Student: This site on Burkholderia chorismate mutase combines a loop, offering a proline and bare backbone groups, with helices that mix charged, aliphatic and aromatic side chains. How does an antibody Fv cover the greasy parts while satisfying the polar ones?

The target is: MSLNNLRQRIDALDDEIIERLGARLDLVREVAVLKQQSATPVMQPGRVDEVKARCRARGAPLELRGEFVDALYDLIIGEACRIEYEAMSGNE

The starting design is: VH: QVQLVQSGAEVKKPGASVKVSCKAFGYTFTKHFMHWVRQAPGQGLEWVGWINTDSGETNYAQKFQGRVTMTRDTSISTAYMELSRLRSDDTAVYYCARSSVKSAAMAIWGQGTMVTVSS VL: DIQMTQSPSSVSASVGDRVTIACRASESVNMGLNWYQQRPGKAPQLLIYADSKLQSGVPSRFSGSGSGTDFTLTINSLQPEDFATYYCQQDWSSPYTFGGGTKLEIK

Tutor: We can compare substitutions round by round against the reference, the best design so far. All structures and binding effects here, however plausible, are computed rather than measured. Binder residues are marked VH or VL, and the rest are the target's. Numbering runs sequentially along each chain.

Student: VL Lys53 lies against the target's Tyr85. Does changing VL lysine 53 to alanine leave the target bound more firmly?

Tutor: No, less firmly, by prediction. No reliable pose emerges, so lost cover over Tyr85 is only a possible reason.

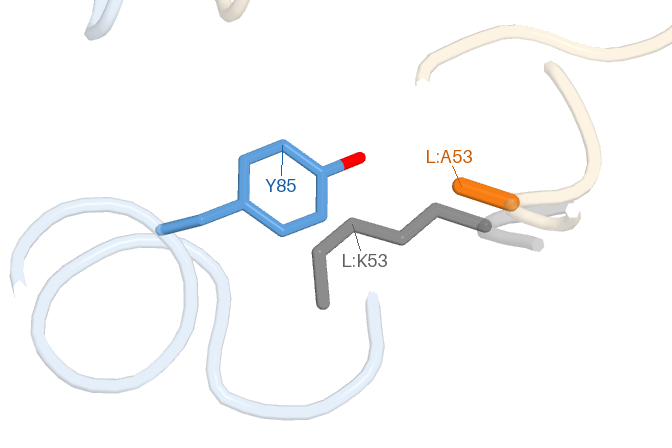
VL lysine 53 to alanine beside Tyr85, with the old side chain gray, the new one orange and target residues blue. Throughout, dashed lines are the polar contacts of just the one model drawn; some don't hold up in repeat predictions, and the text doesn't count them.

Student: I need a binder at least as good as the reference. At that same Tyr85 contact, does VL lysine 53 to tyrosine clear the bar?

Tutor: Yes, it is predicted to surpass it, and becomes the reference. The tyrosine still meets Tyr85, and its ring probably suits that aromatic neighbour. Elsewhere, VL Trp92 gains Cys81, VL Asn30 loses Gly78, VL Ser93 loses its hydrogen bond to Asp49, and VH Glu57 approaches the like-charged Glu50.

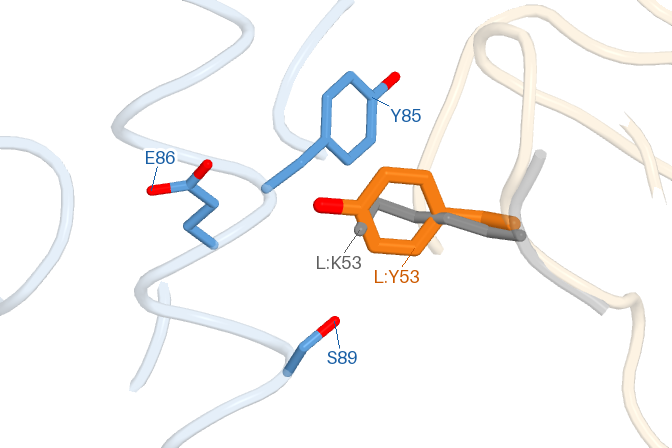
VL lysine 53 to tyrosine, near Tyr85, Glu86 and Ser89.

Student: VL Met31 touches Cys81, Arg82 and Tyr85. How does VL methionine 31 to leucine compare?

Tutor: It is expected to underperform the reference. Leucine keeps those contacts, but VH Lys102 loses a salt bridge to Glu92 and VL Trp92 loses Gly78. That may outweigh the restored hydrogen bond to Asp49 and the separation of the glutamates.

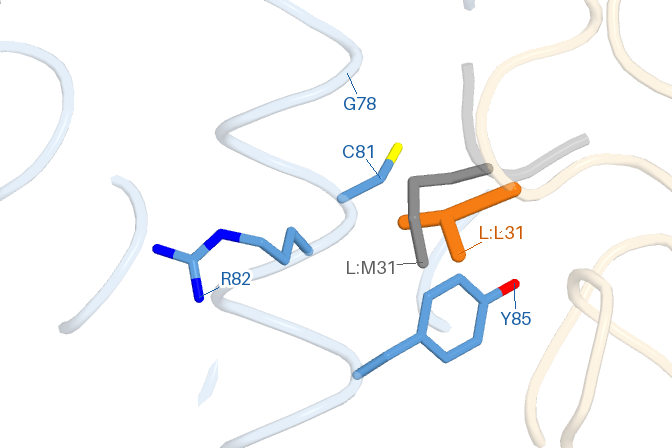
VL methionine 31 to leucine, near Cys81, Arg82 and Tyr85.

Student: VH Phe33, in CDR-H1, rests on the loop's Pro45. Does VH phenylalanine 33 to leucine improve binding?

Tutor: No, predicted binding declines sharply. There is no trustworthy pose to inspect, but proline rings often favor a flat aromatic face, which leucine lacks.

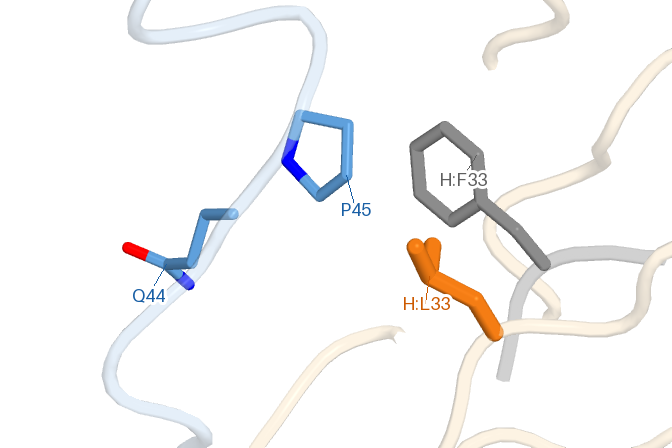
VH phenylalanine 33 to leucine, near Gln44 and Pro45.

Student: VL Asn30, in CDR-L1, touches Asp74 and hydrogen-bonds to its backbone. Is binding better or worse after VL asparagine 30 to alanine?

Tutor: Better, as modelled, so it carries forward. Alanine only grazes Asp74 and Gly78, and the contacts don't explain the gain. Perhaps the hydrogen bond never repays the cost of stripping water from the amide.

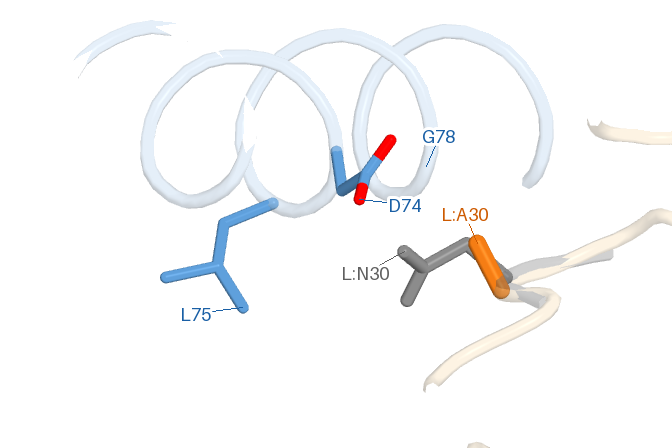
VL asparagine 30 to alanine, near Asp74, Leu75 and Gly78.

Student: VL Trp92, in CDR-L3, spans Val48, Asp74, Ile77, Gly78 and Cys81, and hydrogen-bonds to Asp74. Does VL tryptophan 92 to leucine give a firmer hold?

Tutor: No, the predicted hold is far weaker, and the pose is uncertain. Leucine probably cannot cover that broad helical patch, and its side chain cannot donate a hydrogen bond.

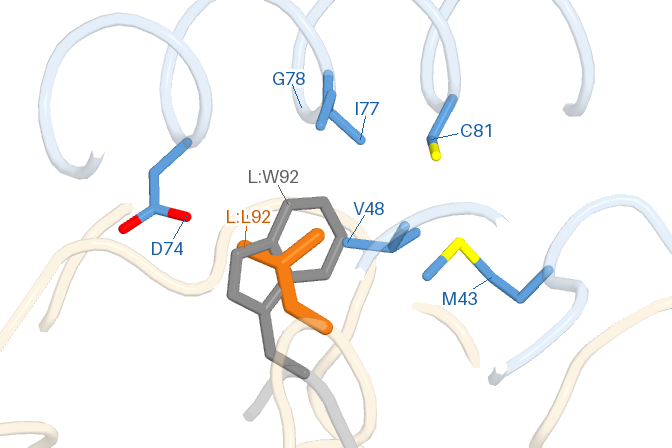
VL tryptophan 92 to leucine, near Val48, Asp74, Ile77 and Cys81.

Student: VH Ser99, in CDR-H3, touches Pro45. Does VH serine 99 to threonine at least equal the reference?

Tutor: Yes, it surpasses it in the predictions and takes its place. Threonine keeps Pro45, while VH Phe33 and VH Ala104 gain contact with Gln44. The added methyl may snug the fit around the target loop.

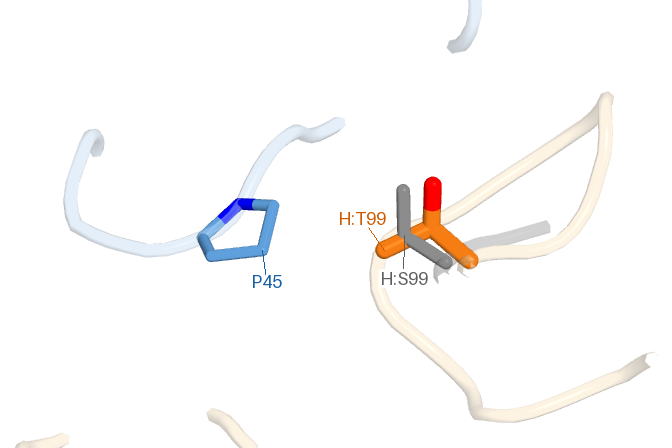
VH serine 99 to threonine, beside Pro45.

Student: VH Ser103 sits against Tyr85. How do you rate VH serine 103 to isoleucine?

Tutor: It is predicted to underperform by a wide margin. Isoleucine touches Tyr85 and Met88, and VH Ala104 gains packing against Met43. Added contacts don't explain a loss, though the branched bulk may crowd this spot.

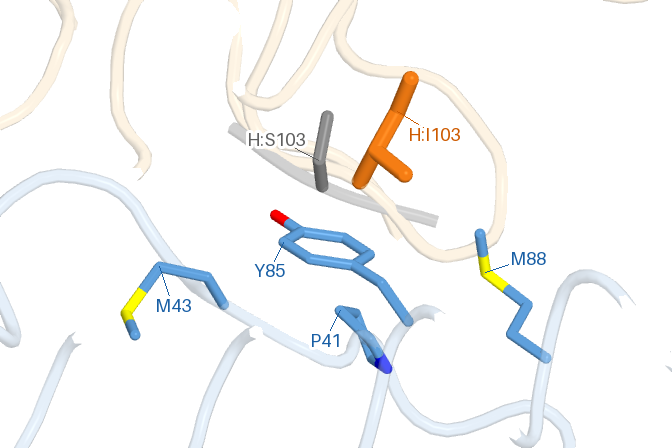
VH serine 103 to isoleucine, near Met43, Tyr85 and Met88.

Student: VH Ala104 touches Gln44 and Pro45, and its backbone hydrogen-bonds to that of Met43. Does binding improve with VH alanine 104 to leucine?

Tutor: No, computed binding drops steeply. Leucine touches those same residues, but the backbone bond disappears, VH Phe33 loses Gln44, and VH His35 and VH Thr99 lose Pro45. The larger side chain seems to wedge the loop away.

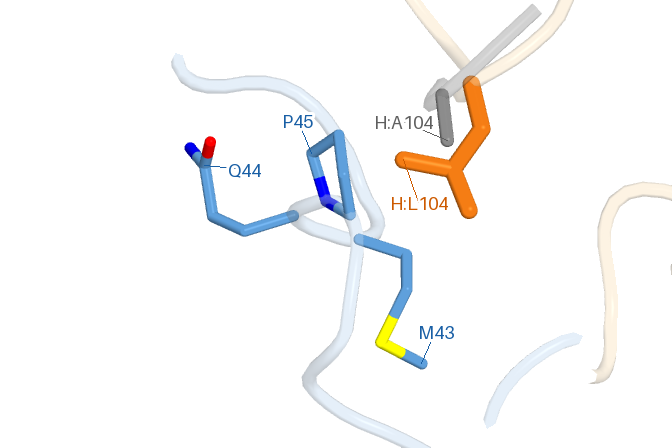
VH alanine 104 to leucine, near Met43, Gln44 and Pro45.

Student: VL Tyr53 leans on Tyr85. Would VL tyrosine 53 to valine bind better or worse?

Tutor: Worse, the prediction suggests. Valine makes no lasting target contact, although VH Trp50 picks up Gly46. Like alanine, it is probably too short to reach Tyr85.

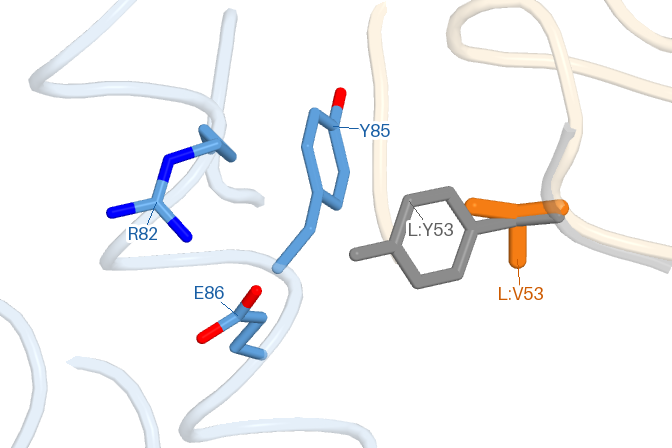
VL tyrosine 53 to valine, near Arg82, Tyr85 and Glu86.

Student: Back at VH Ser103, beside Tyr85, does VH serine 103 to valine grip the target more firmly?

Tutor: No, less firmly, as modelled, though the loss is milder than with isoleucine. Valine retains the Tyr85 contact. The trend suggests limited room, or a preference for serine's hydroxyl.

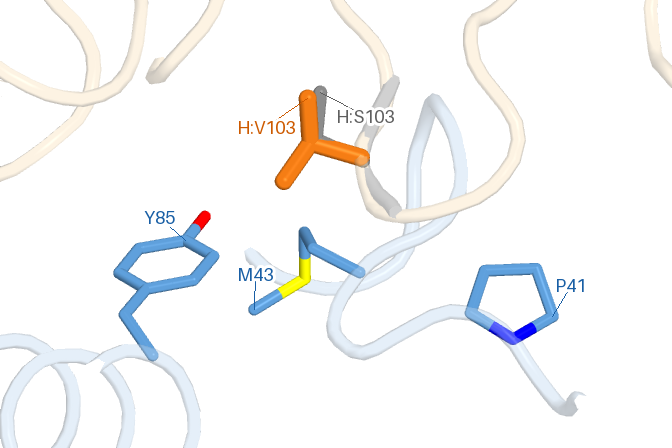
VH serine 103 to valine, near Pro41, Met43 and Tyr85.

Student: VH Lys102 touches Met88 and pairs backbone to backbone with Val42. Does VH lysine 102 to arginine meet the reference's standard?

Tutor: Yes, it is predicted to match it, so lysine stays. Arginine keeps the Val42 hydrogen bond but loses Met88, while VH Trp50 gains Gly46. The backbone bond, available to either residue, may be what counts.

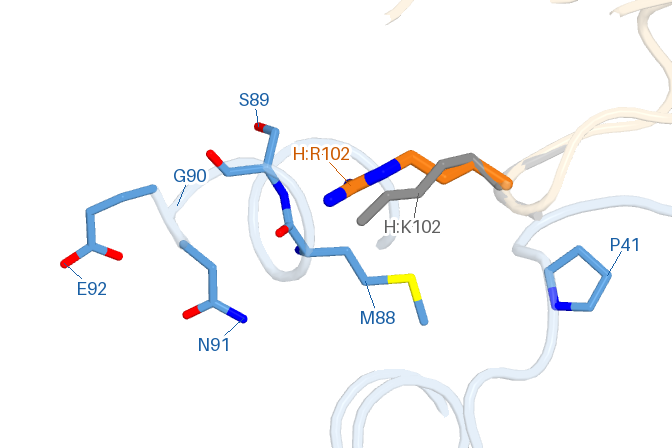
VH lysine 102 to arginine, near Pro41, Met88 and Glu92.

Student: VH Ala104 bonds to Met43 and touches Gln44 and Pro45. How does VH alanine 104 to serine fare?

Tutor: It is expected to match the reference, which stands. Serine preserves the backbone bond and adds a hydrogen bond to the Met43 backbone, but loses Gln44. Small size appears to matter more than polarity.

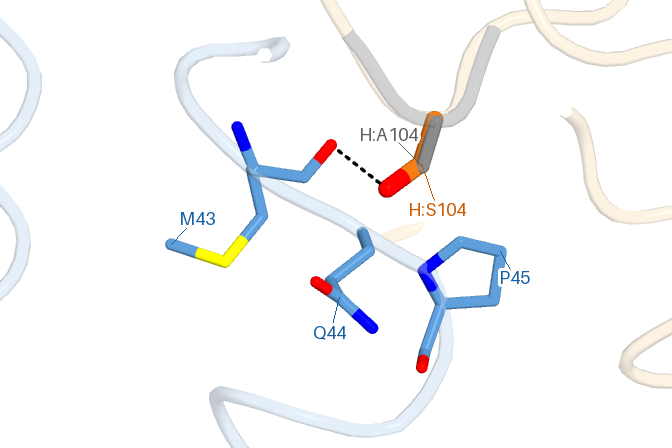
VH alanine 104 to serine, near Met43, Gln44 and Pro45.

Student: VL Ala50, in CDR-L2, also meets Tyr85. Does VL alanine 50 to leucine improve binding?

Tutor: No, predicted binding declines greatly. Leucine still touches Tyr85, and VL Tyr49 gains a hydrogen bond to it, but VH Ser103 loses Tyr85 and VH Lys102 loses Met88. The bulk probably pushes this region away from CDR-H3.

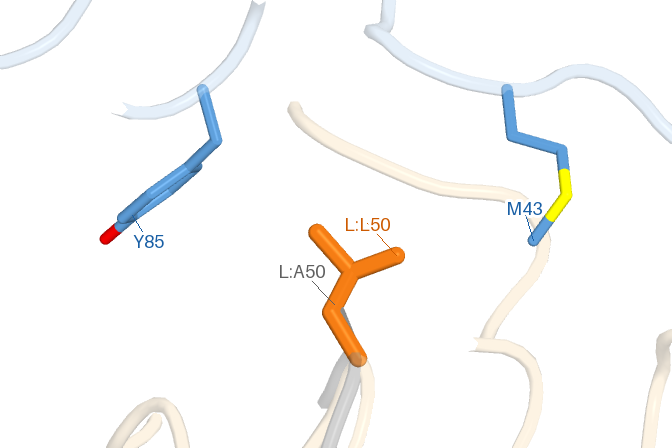
VL alanine 50 to leucine, near Met43 and Tyr85.

Student: VH Phe33 now contacts Gln44 and Pro45. Is VH phenylalanine 33 to tyrosine better or worse?

Tutor: Neither: predicted binding is similar, and phenylalanine stays. Tyrosine loses Gln44 but keeps Pro45. Set beside the leucine result, this suggests that the aromatic ring is the important feature.

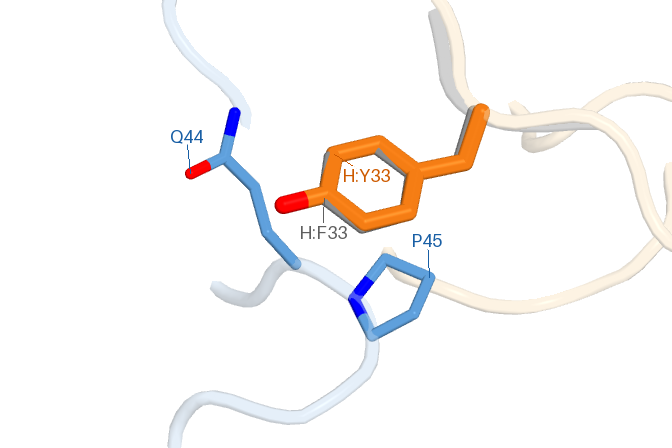
VH phenylalanine 33 to tyrosine, near Gln44 and Pro45.

Student: VL Ser93 only brushes Asp49. Does VL serine 93 to lysine hold the target more firmly?

Tutor: No, about as firmly, by prediction, so the reference stands. Lysine also just skims Asp49, apparently forming no salt bridge despite the opposite charges.

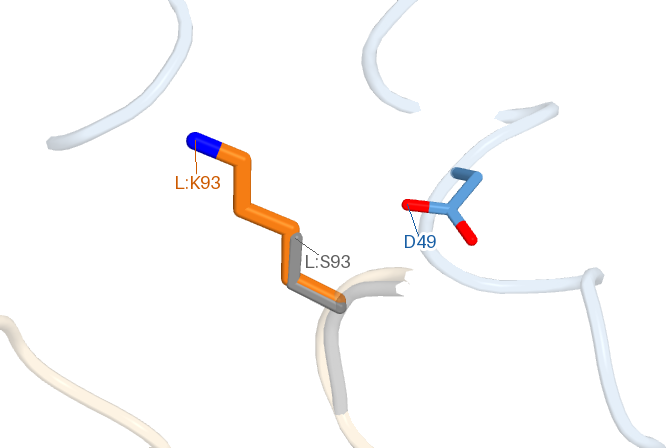
VL serine 93 to lysine, beside Asp49.

Student: At that same glancing contact with Asp49, does VL serine 93 to threonine clear the bar?

Tutor: Yes, it matches the reference in the predictions, without replacing it. Threonine lightly brushes Asp49 and Lys52, so this position is probably too peripheral to matter much.

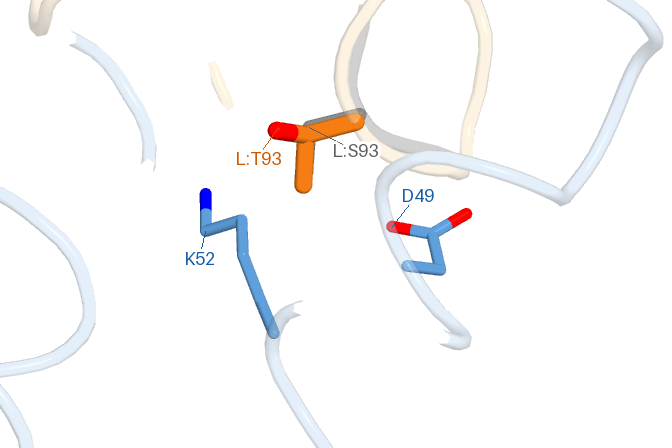
VL serine 93 to threonine, near Asp49 and Lys52.

Student: VL Tyr49, a framework residue, lies against Tyr85. How does VL tyrosine 49 to asparagine compare?

Tutor: It is expected to underperform the reference. Asparagine hardly reaches Tyr85, so the likely cost is lost aromatic packing.

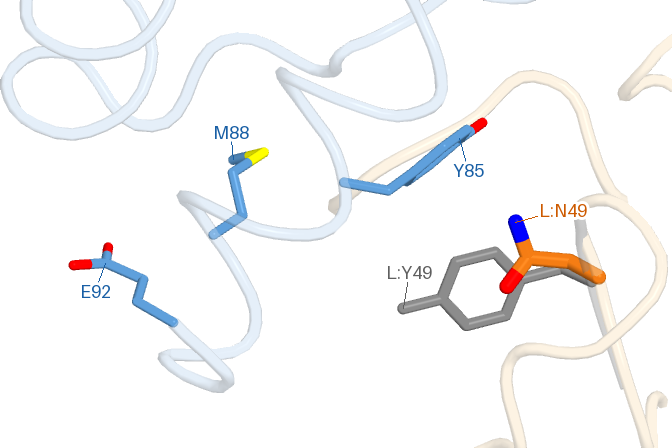
VL tyrosine 49 to asparagine, near Tyr85, Met88 and Glu92.

Student: Which design ranks best overall?

Tutor: The one combining VL lysine 53 to tyrosine, VL asparagine 30 to alanine and VH serine 99 to threonine. It is predicted to bind far better than the start, with a confidently modelled interface.

Its sequence is: VH: QVQLVQSGAEVKKPGASVKVSCKAFGYTFTKHFMHWVRQAPGQGLEWVGWINTDSGETNYAQKFQGRVTMTRDTSISTAYMELSRLRSDDTAVYYCARTSVKSAAMAIWGQGTMVTVSS VL: DIQMTQSPSSVSASVGDRVTIACRASESVAMGLNWYQQRPGKAPQLLIYADSYLQSGVPSRFSGSGSGTDFTLTINSLQPEDFATYYCQQDWSSPYTFGGGTKLEIK

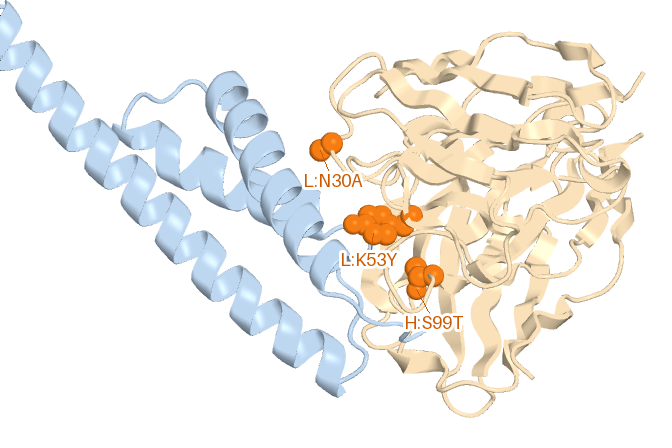
The whole final complex, with the target pale blue, the binder pale orange and side chains that differ from the start as orange spheres.

Student: So what does this target want from a binder?

Tutor: At the target loop, the predictions favor enclosing Pro45 with an aromatic ring at VH 33 and threonine at VH 99, alongside VH His35, VH Trp50 and VL Tyr96, which go untested. VH 102 and VH 104 supply backbone hydrogen bonds to Val42 and Met43. Lysine or arginine serves at the former, while the latter needs something small, such as alanine or serine.

Around Tyr85, they favor tyrosines at VL 49 and VL 53, small residues at VL 50 and VH 103, and methionine over leucine at nearby VL 31. On the helical patch around Ile77, they favor tryptophan at VL 92, with alanine over asparagine at VL 30. VL 93 tolerates several polar side chains.

They argue against trading the contacting aromatic rings for smaller side chains, and against forcing branched bulk into VH 103, VH 104 or VL 50, even where it adds contacts.